Shaping a minibinder against a Streptomyces GH36 C-terminal domain

The target is a GH36 C-terminal domain-containing protein from an unclassified Streptomyces, and the sequence may cover just one domain.

Target sequence: MQHGHRYRLLAPGDGALTAVQYVDLGADRTVVLLWRLSASFGPAHPPLRLRGLDPGARYRDEDIAAECSAATLAGVGLTVPGLSEGDCASALVRLRRMV

Starting binder, 83 residues: SPLDTRVVLDFIERLRRSGSPARALAGLNFLRLLRGSVSTIAAHRRIPHQLRAYAGENDDPRVVDRARALLPEHERELARRAA

Co-folded model of the target and the binder:
Amino acid sequence: MQHGHRYRLLAPGDGALTAVQYVDLGADRTVVLLWRLSASFGPAHPPLRLRGLDPGARYRDEDIAAECSAATLAGVGLTVPGLSEGDCASALVRLRRMV
Amino acid sequence: SPLDTRVVLDFIERLRRSGSPARALAGLNFLRLLRGSVSTIAAHRRIPHQLRAYAGENDDPRVVDRARALLPEHERELARRAA
């Protein structure tokens, strides 16, 4: 039984950043995982346009207490700072739909 | 959230089983990022188990050392929640 959808947000490549998004069927929650496959420094990632969100909703980042509209997350995208630096090239973003 | 935690832990396990040291280091970073954020005791028990598997199943010293460095913190958190 499916519990949600999985989206690849960045094209795969050796040494490049990879980004995947999971979203539950109700679009109440989404998780974005970003990681670098190599230790080399690379350019900042492009904004990550999230998919599967409730288009009229706002979402809150559980870790930093920041919020953003689904329209902005899907149209402008999400940027995660610090991923251009070597061995610290992983990030986990968890968003919850605001009631 | 059970979805958030289970999905992330399953992904971390796939990174470990890939056999790639680079993917294993990424998986260990995700385990570090989960610290303090796991909501269920069952999911929390999976983290030390994963860290031991990372240390035992990979020959790369960076993977082994990082897994062992993370393990005490997660074992203390599990013991705290079990009490």

The site lies mostly on strands, where the target presents Y22, V31, L33, W35, S90 and L92, along with charged R6, R29 and R94. Two binder helices lie against it. Nothing here is measured: every structure and outcome is a computed prediction. All mutations are in the binder, and each design is compared with the current lead, initially the starting binder.

Is A22H with F30D a neutral change for binding? Prediction: no, it is highly detrimental. In helix 2, binder A22 grazes target L37, while F30 rests against target L33, W35 and S90. The variant cannot be placed reliably. A charged aspartate probably suits that largely nonpolar patch poorly, though A22H may contribute.

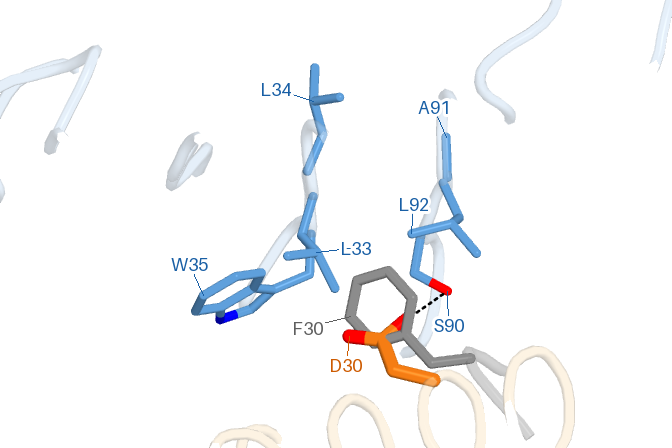
F30D near target L33, W35 and S90, with the old side chain gray, the new one orange and target residues blue. In every panel, a dashed line is a polar contact in that particular model; a bond that most other predictions lack is treated as absent in the text.

Does R6S with R23K improve binding, or is it a liability? Prediction: neither; it is neutral. Lysine keeps the arginine's contact with target L37, plausibly because both have long carbon stems. In helix 1, binder R6 has no stable partner, and serine only brushes target H3.

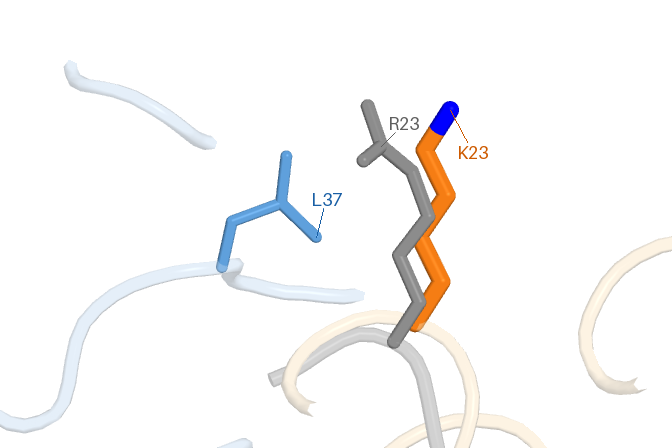
R23K beside target L37.

Does the F11Y, F30L variant gain or lose affinity? Prediction: it loses affinity. Both phenylalanines, one from each helix, meet target L33 and W35. Adding a hydroxyl to one and replacing the other's ring leaves the binding arrangement uncertain, and either change could be responsible.

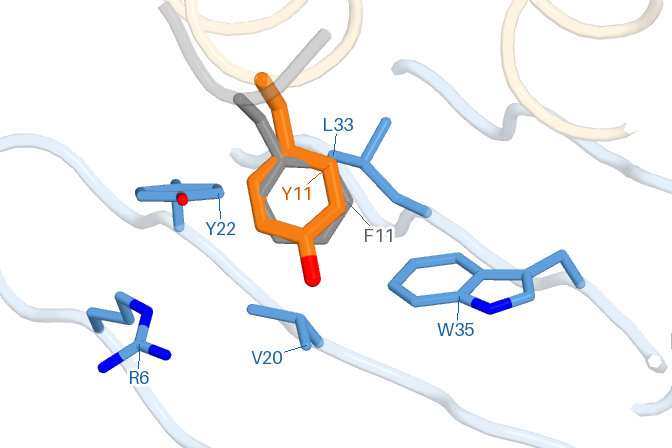
F11Y near target L33 and W35.

Is S1N with F30H an upgrade or a downgrade? Prediction: a large downgrade. Binder S1 touches target R29 in the lead, but no dependable complex emerges for the variant. Histidine is smaller and more polar than phenylalanine, so it may cover target L33 and W35 less well.

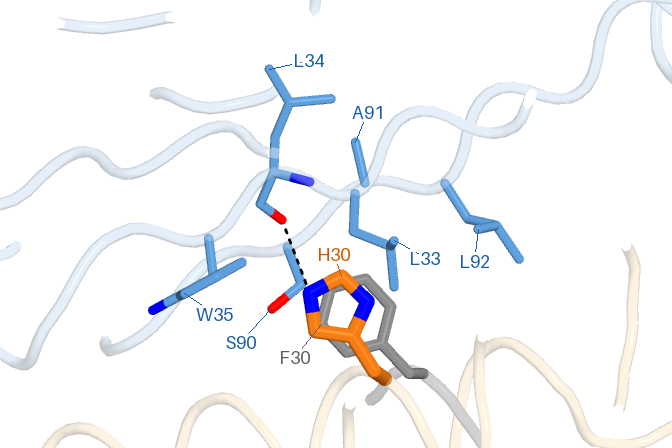
F30H near target L33, W35 and S90.

Where does F30R with L34V belong: stronger binder, weaker binder or no change? Prediction: a much weaker binder. Its placement is unresolved. The mutations put a charge at F30's nonpolar contact and shorten binder L34, which leans on target L92; both could be costly.

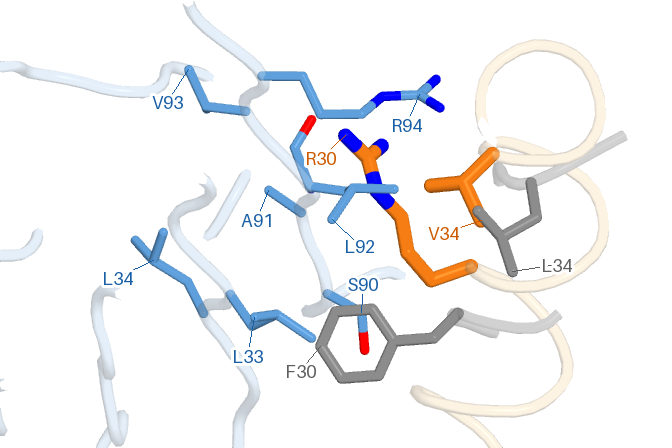
F30R and L34V near target L33, S90 and L92, with the variant laid onto the earlier design's pose.

Is the effect of F11I with L28R on affinity positive, negative or null? Prediction: strongly negative. Isoleucine replaces the ring against target L33 and W35, while binder L28 has no lasting target contact to lose. Without a trustworthy complex, the contacts cannot explain the drop.

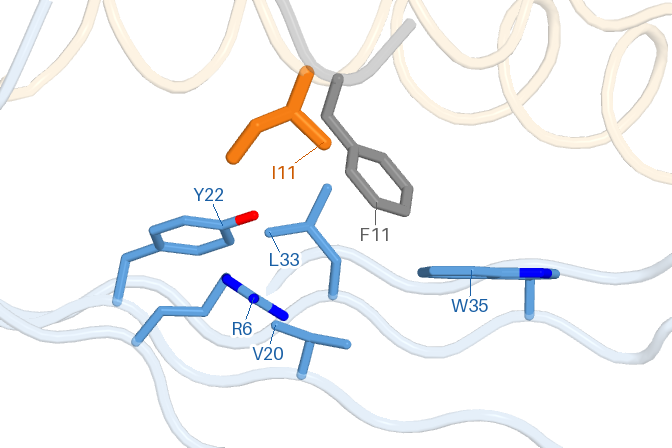
F11I near target L33 and W35.

Is F11T with V38S neutral for binding? Prediction: no, it is beneficial, and this design becomes the current lead. Threonine still reaches target L33 and W35, so position 11 can do without a ring. Loop residue V38 has no steady partner, whereas serine skims target R94. Binder D4 gains a salt bridge to R94 and binder L3 meets target V23, while binder L33 and L34 leave target L92 and binder S37 loses its hydrogen bond to R94. The interface seems to resettle, and neither mutation can take sole credit.

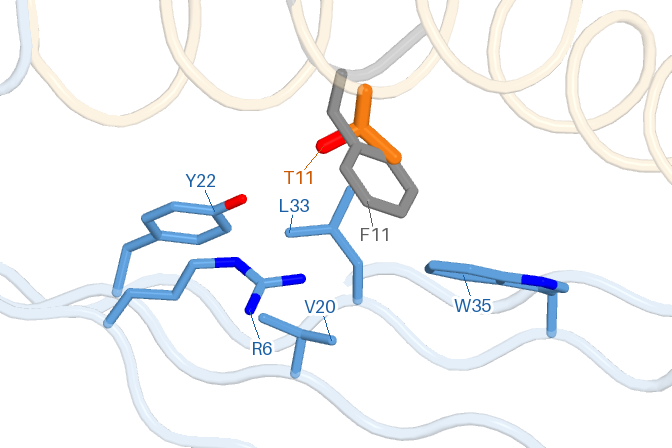
F11T near target L33 and W35.

Does F30Y with L33I improve binding, or is it a liability? Prediction: it is a severe liability. In the lead, binder L33 lies against target S90 and A91, next to F30. The variant finds no convincing position. Tyrosine's hydroxyl may be hard to accommodate, but the isoleucine's part is not separated here.

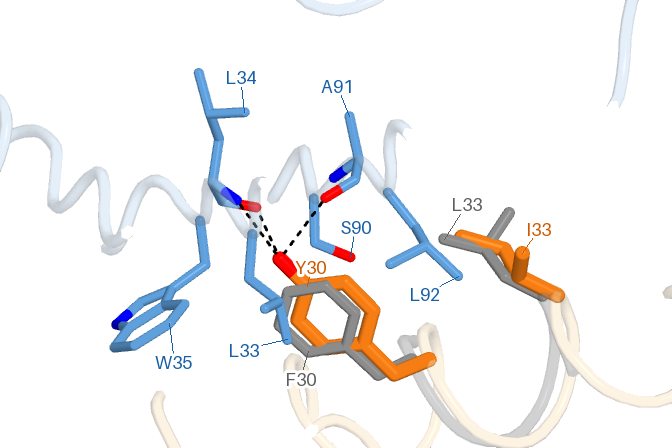
F30Y and L33I near target L33, W35, S90 and L92.

Does the R6K, F30T variant gain or lose affinity? Prediction: it loses affinity. Threonine hydrogen-bonds to target S90 but gives up the ring's contacts with target L33 and W35, suggesting that polar bonds cannot replace that nonpolar cover. Lysine also drops the contact that binder R6 now makes with target H3.

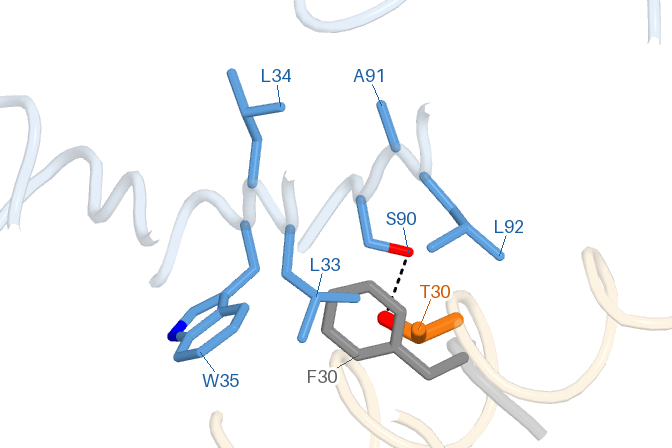
F30T near target L33, W35 and S90.

Is D10G with N29F an upgrade or a downgrade? Prediction: a large downgrade. The variant has no well-defined fit. Binder N29 hydrogen-bonds to the backbone of target C88, which a phenylalanine side chain cannot do. Binder D10 has no consistent target contact, but glycine could destabilize helix 1.

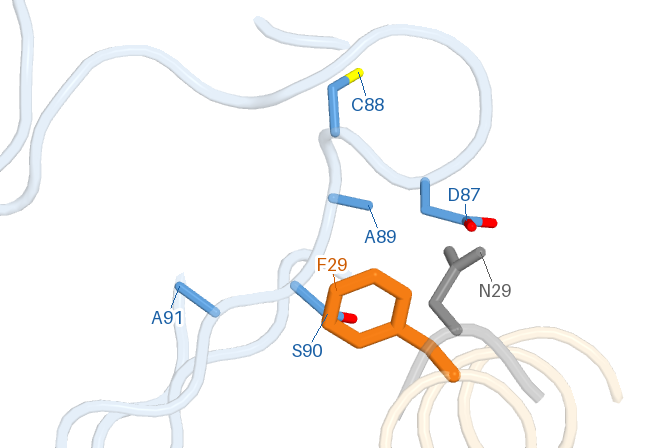
N29F near target D87, C88, A89 and S90.

Is the V7F, L33I variant a stronger binder, a weaker binder or unchanged? Prediction: a much stronger binder, and it becomes the current lead. In helix 1, V7 reaches target Y22 and V31. Phenylalanine keeps these and extends to target R6, V20, Q21 and L33, apparently filling space that valine leaves open. Binder I33 keeps target S90 and trades A91 for L92, which binder F30 now also meets. The ring is the likelier source of the gain, though it is not tested alone. L33I is evidently compatible with a good design, casting more suspicion on F30Y earlier.

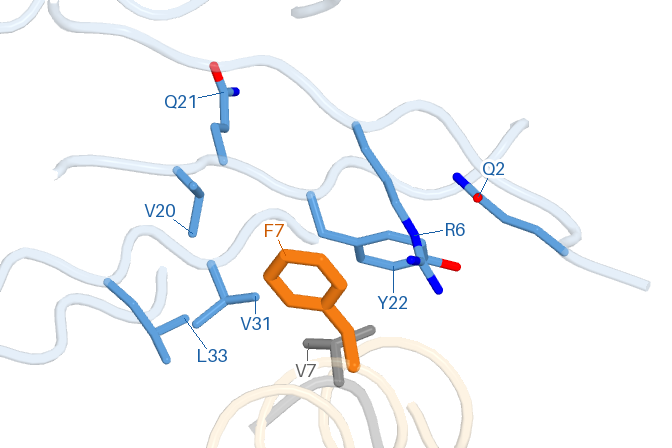
V7F among target R6, V20, Q21, Y22, V31 and L33.

Is the effect of D4E with V8I positive, negative or null? Prediction: essentially null. In helix 1, glutamate keeps target V31, trades Y22 for R94 and no longer sits close to the like-charged target E62. Isoleucine adds target L92 to valine's V31 and L33, but binder I33 loses L92, so the changes may cancel.

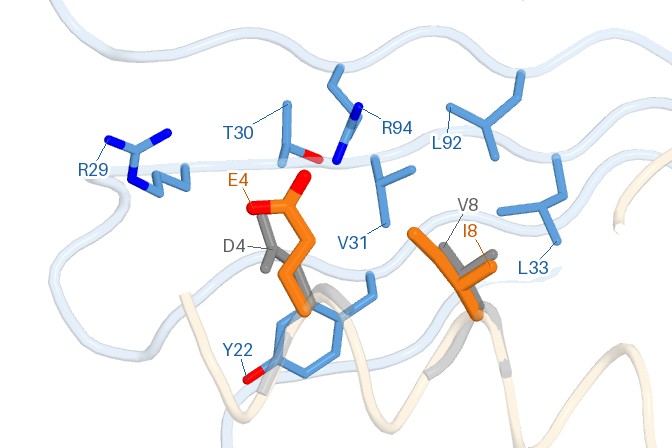
D4E and V8I near target Y22, V31, L33, L92 and R94.

Is P2D with V8I neutral for binding? Prediction: yes, about neutral. Where proline has no regular partner, aspartate forms salt bridges with target R29 and R94, and binder D4 also pairs with R29. Binder I8 adds target L92 and R94. These extra contacts bring no clear gain, perhaps because water competes for exposed charges.

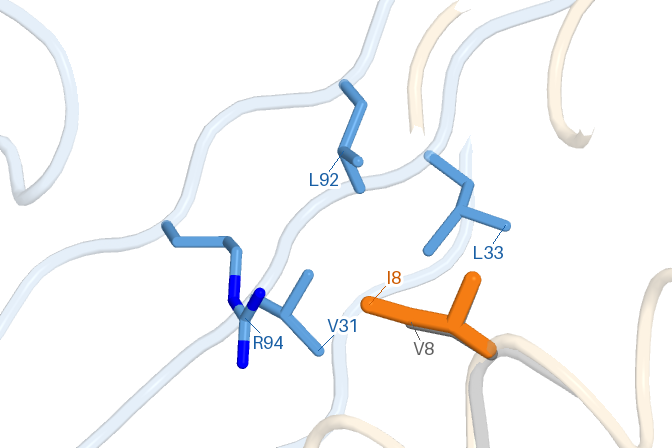
V8I near target V31, L33, L92 and R94.

Does R23I with I33S improve binding, or is it a liability? Prediction: it is a liability. Position 23 keeps target L37. Serine at 33 retains target L92 but loses S90, and binder A26 loses its backbone hydrogen bond to S90. The smaller, polar side chain probably supports helix 2 less well, though R23I may share the blame.

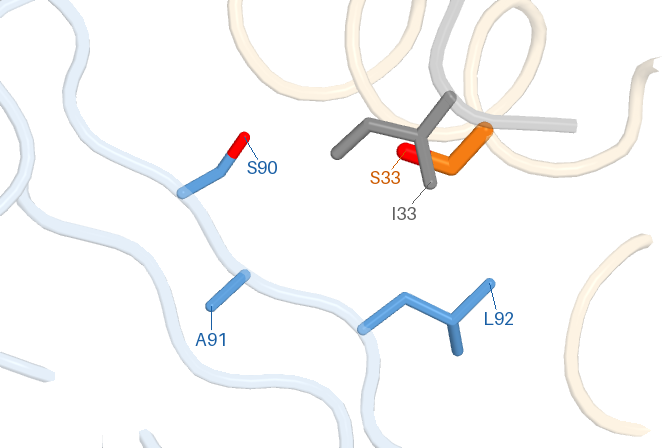
I33S near target S90, A91 and L92.

Does the L3A, D4M variant gain or lose affinity? Prediction: neither; affinity is roughly conserved. Alanine keeps target Y22 but loses H3. Methionine retains target Y22 and V31, adds R29 and T30, and removes the charge near E62, while binder I33 slips off target L92. Gains and losses may balance.

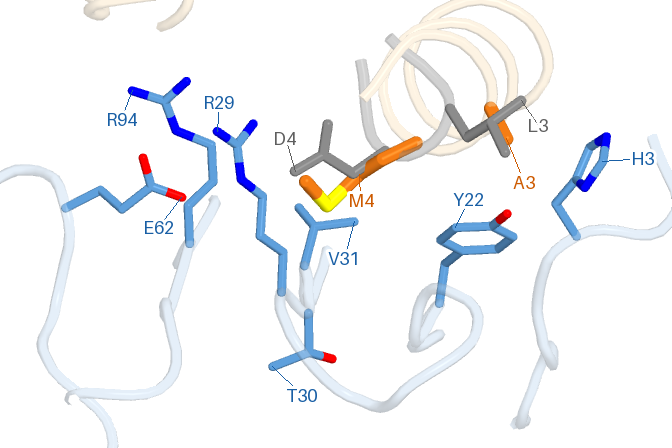
D4M and L3A near target H3, Y22, R29, T30 and V31.

Is D4Y with L25R an upgrade or a downgrade? Prediction: a downgrade. Tyrosine keeps target Y22 and V31, adds R29 and R94, and hydrogen-bonds to E62. Arginine retains leucine's contact with target C88. Binder V8 gains target L92 and binder L3 loses target Y22, but the contacts do not clearly explain the decline.

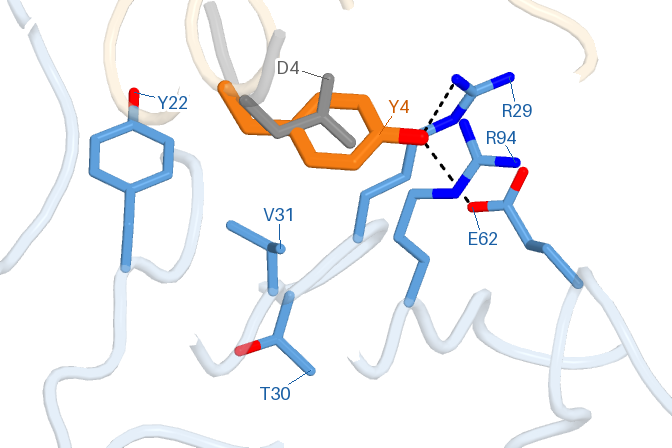
D4Y near target Y22, R29, V31, E62 and R94.

Where does V8I with S37Y belong: stronger binder, weaker binder or no change? Prediction: no appreciable change. Loop residue S37 only brushes target D63 and R94, whereas tyrosine rests on both and on L92, whose backbone it hydrogen-bonds. Binder I8 again reaches target L92 while binder I33 loses it, so coverage may simply be redistributed.

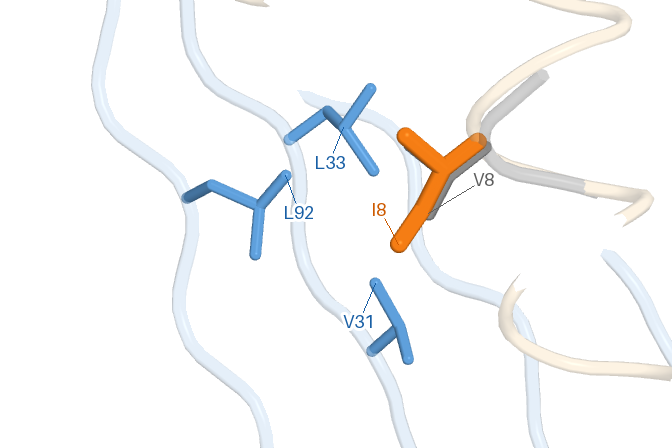
V8I near target V31, L33 and L92.

The best design overall carries F11T, V38S, V7F and L33I. It has a confidently modelled interface and is predicted to bind far better than the start.

Final sequence: SPLDTRFVLDTIERLRRSGSPARALAGLNFLRILRGSSSTIAAHRRIPHQLRAYAGENDDPRVVDRARALLPEHERELARRAA

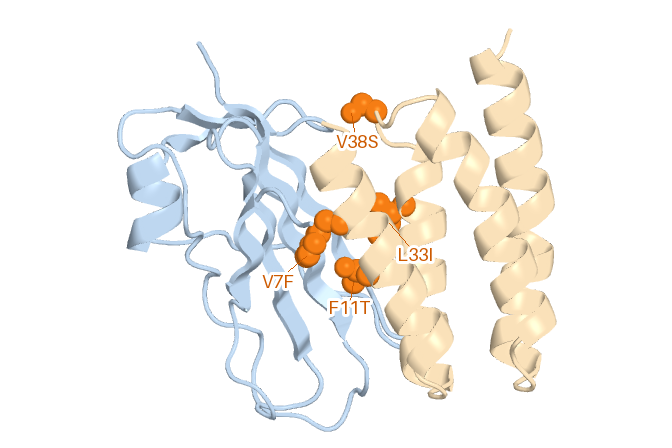
The final complex, with the target pale blue, the binder pale orange and side chains that differ from the start as orange spheres.

The predictions favor nonpolar cover across the target's strands. That means phenylalanine at binder position 7, spanning target V20, Y22, V31 and L33, and phenylalanine at 30, over target L33, W35 and L92. Valine or isoleucine serves at 8, and small threonine fits at 11. Along helix 2, they favor isoleucine at 33 against target S90 and L92, and a hydrogen-bonding asparagine at 29 beside target C88. Because mutations come in pairs, these individual preferences remain inferences.

Above all, the predictions argue against replacing binder F30: every design that does so fares worse, even with leucine or tyrosine. They also caution against serine at 33 and pairing glycine at 10 with phenylalanine at 29. Binder position 4 tolerates aspartate, glutamate or methionine, but added salt bridges and extra contacts at the rim bring no clear predicted benefit.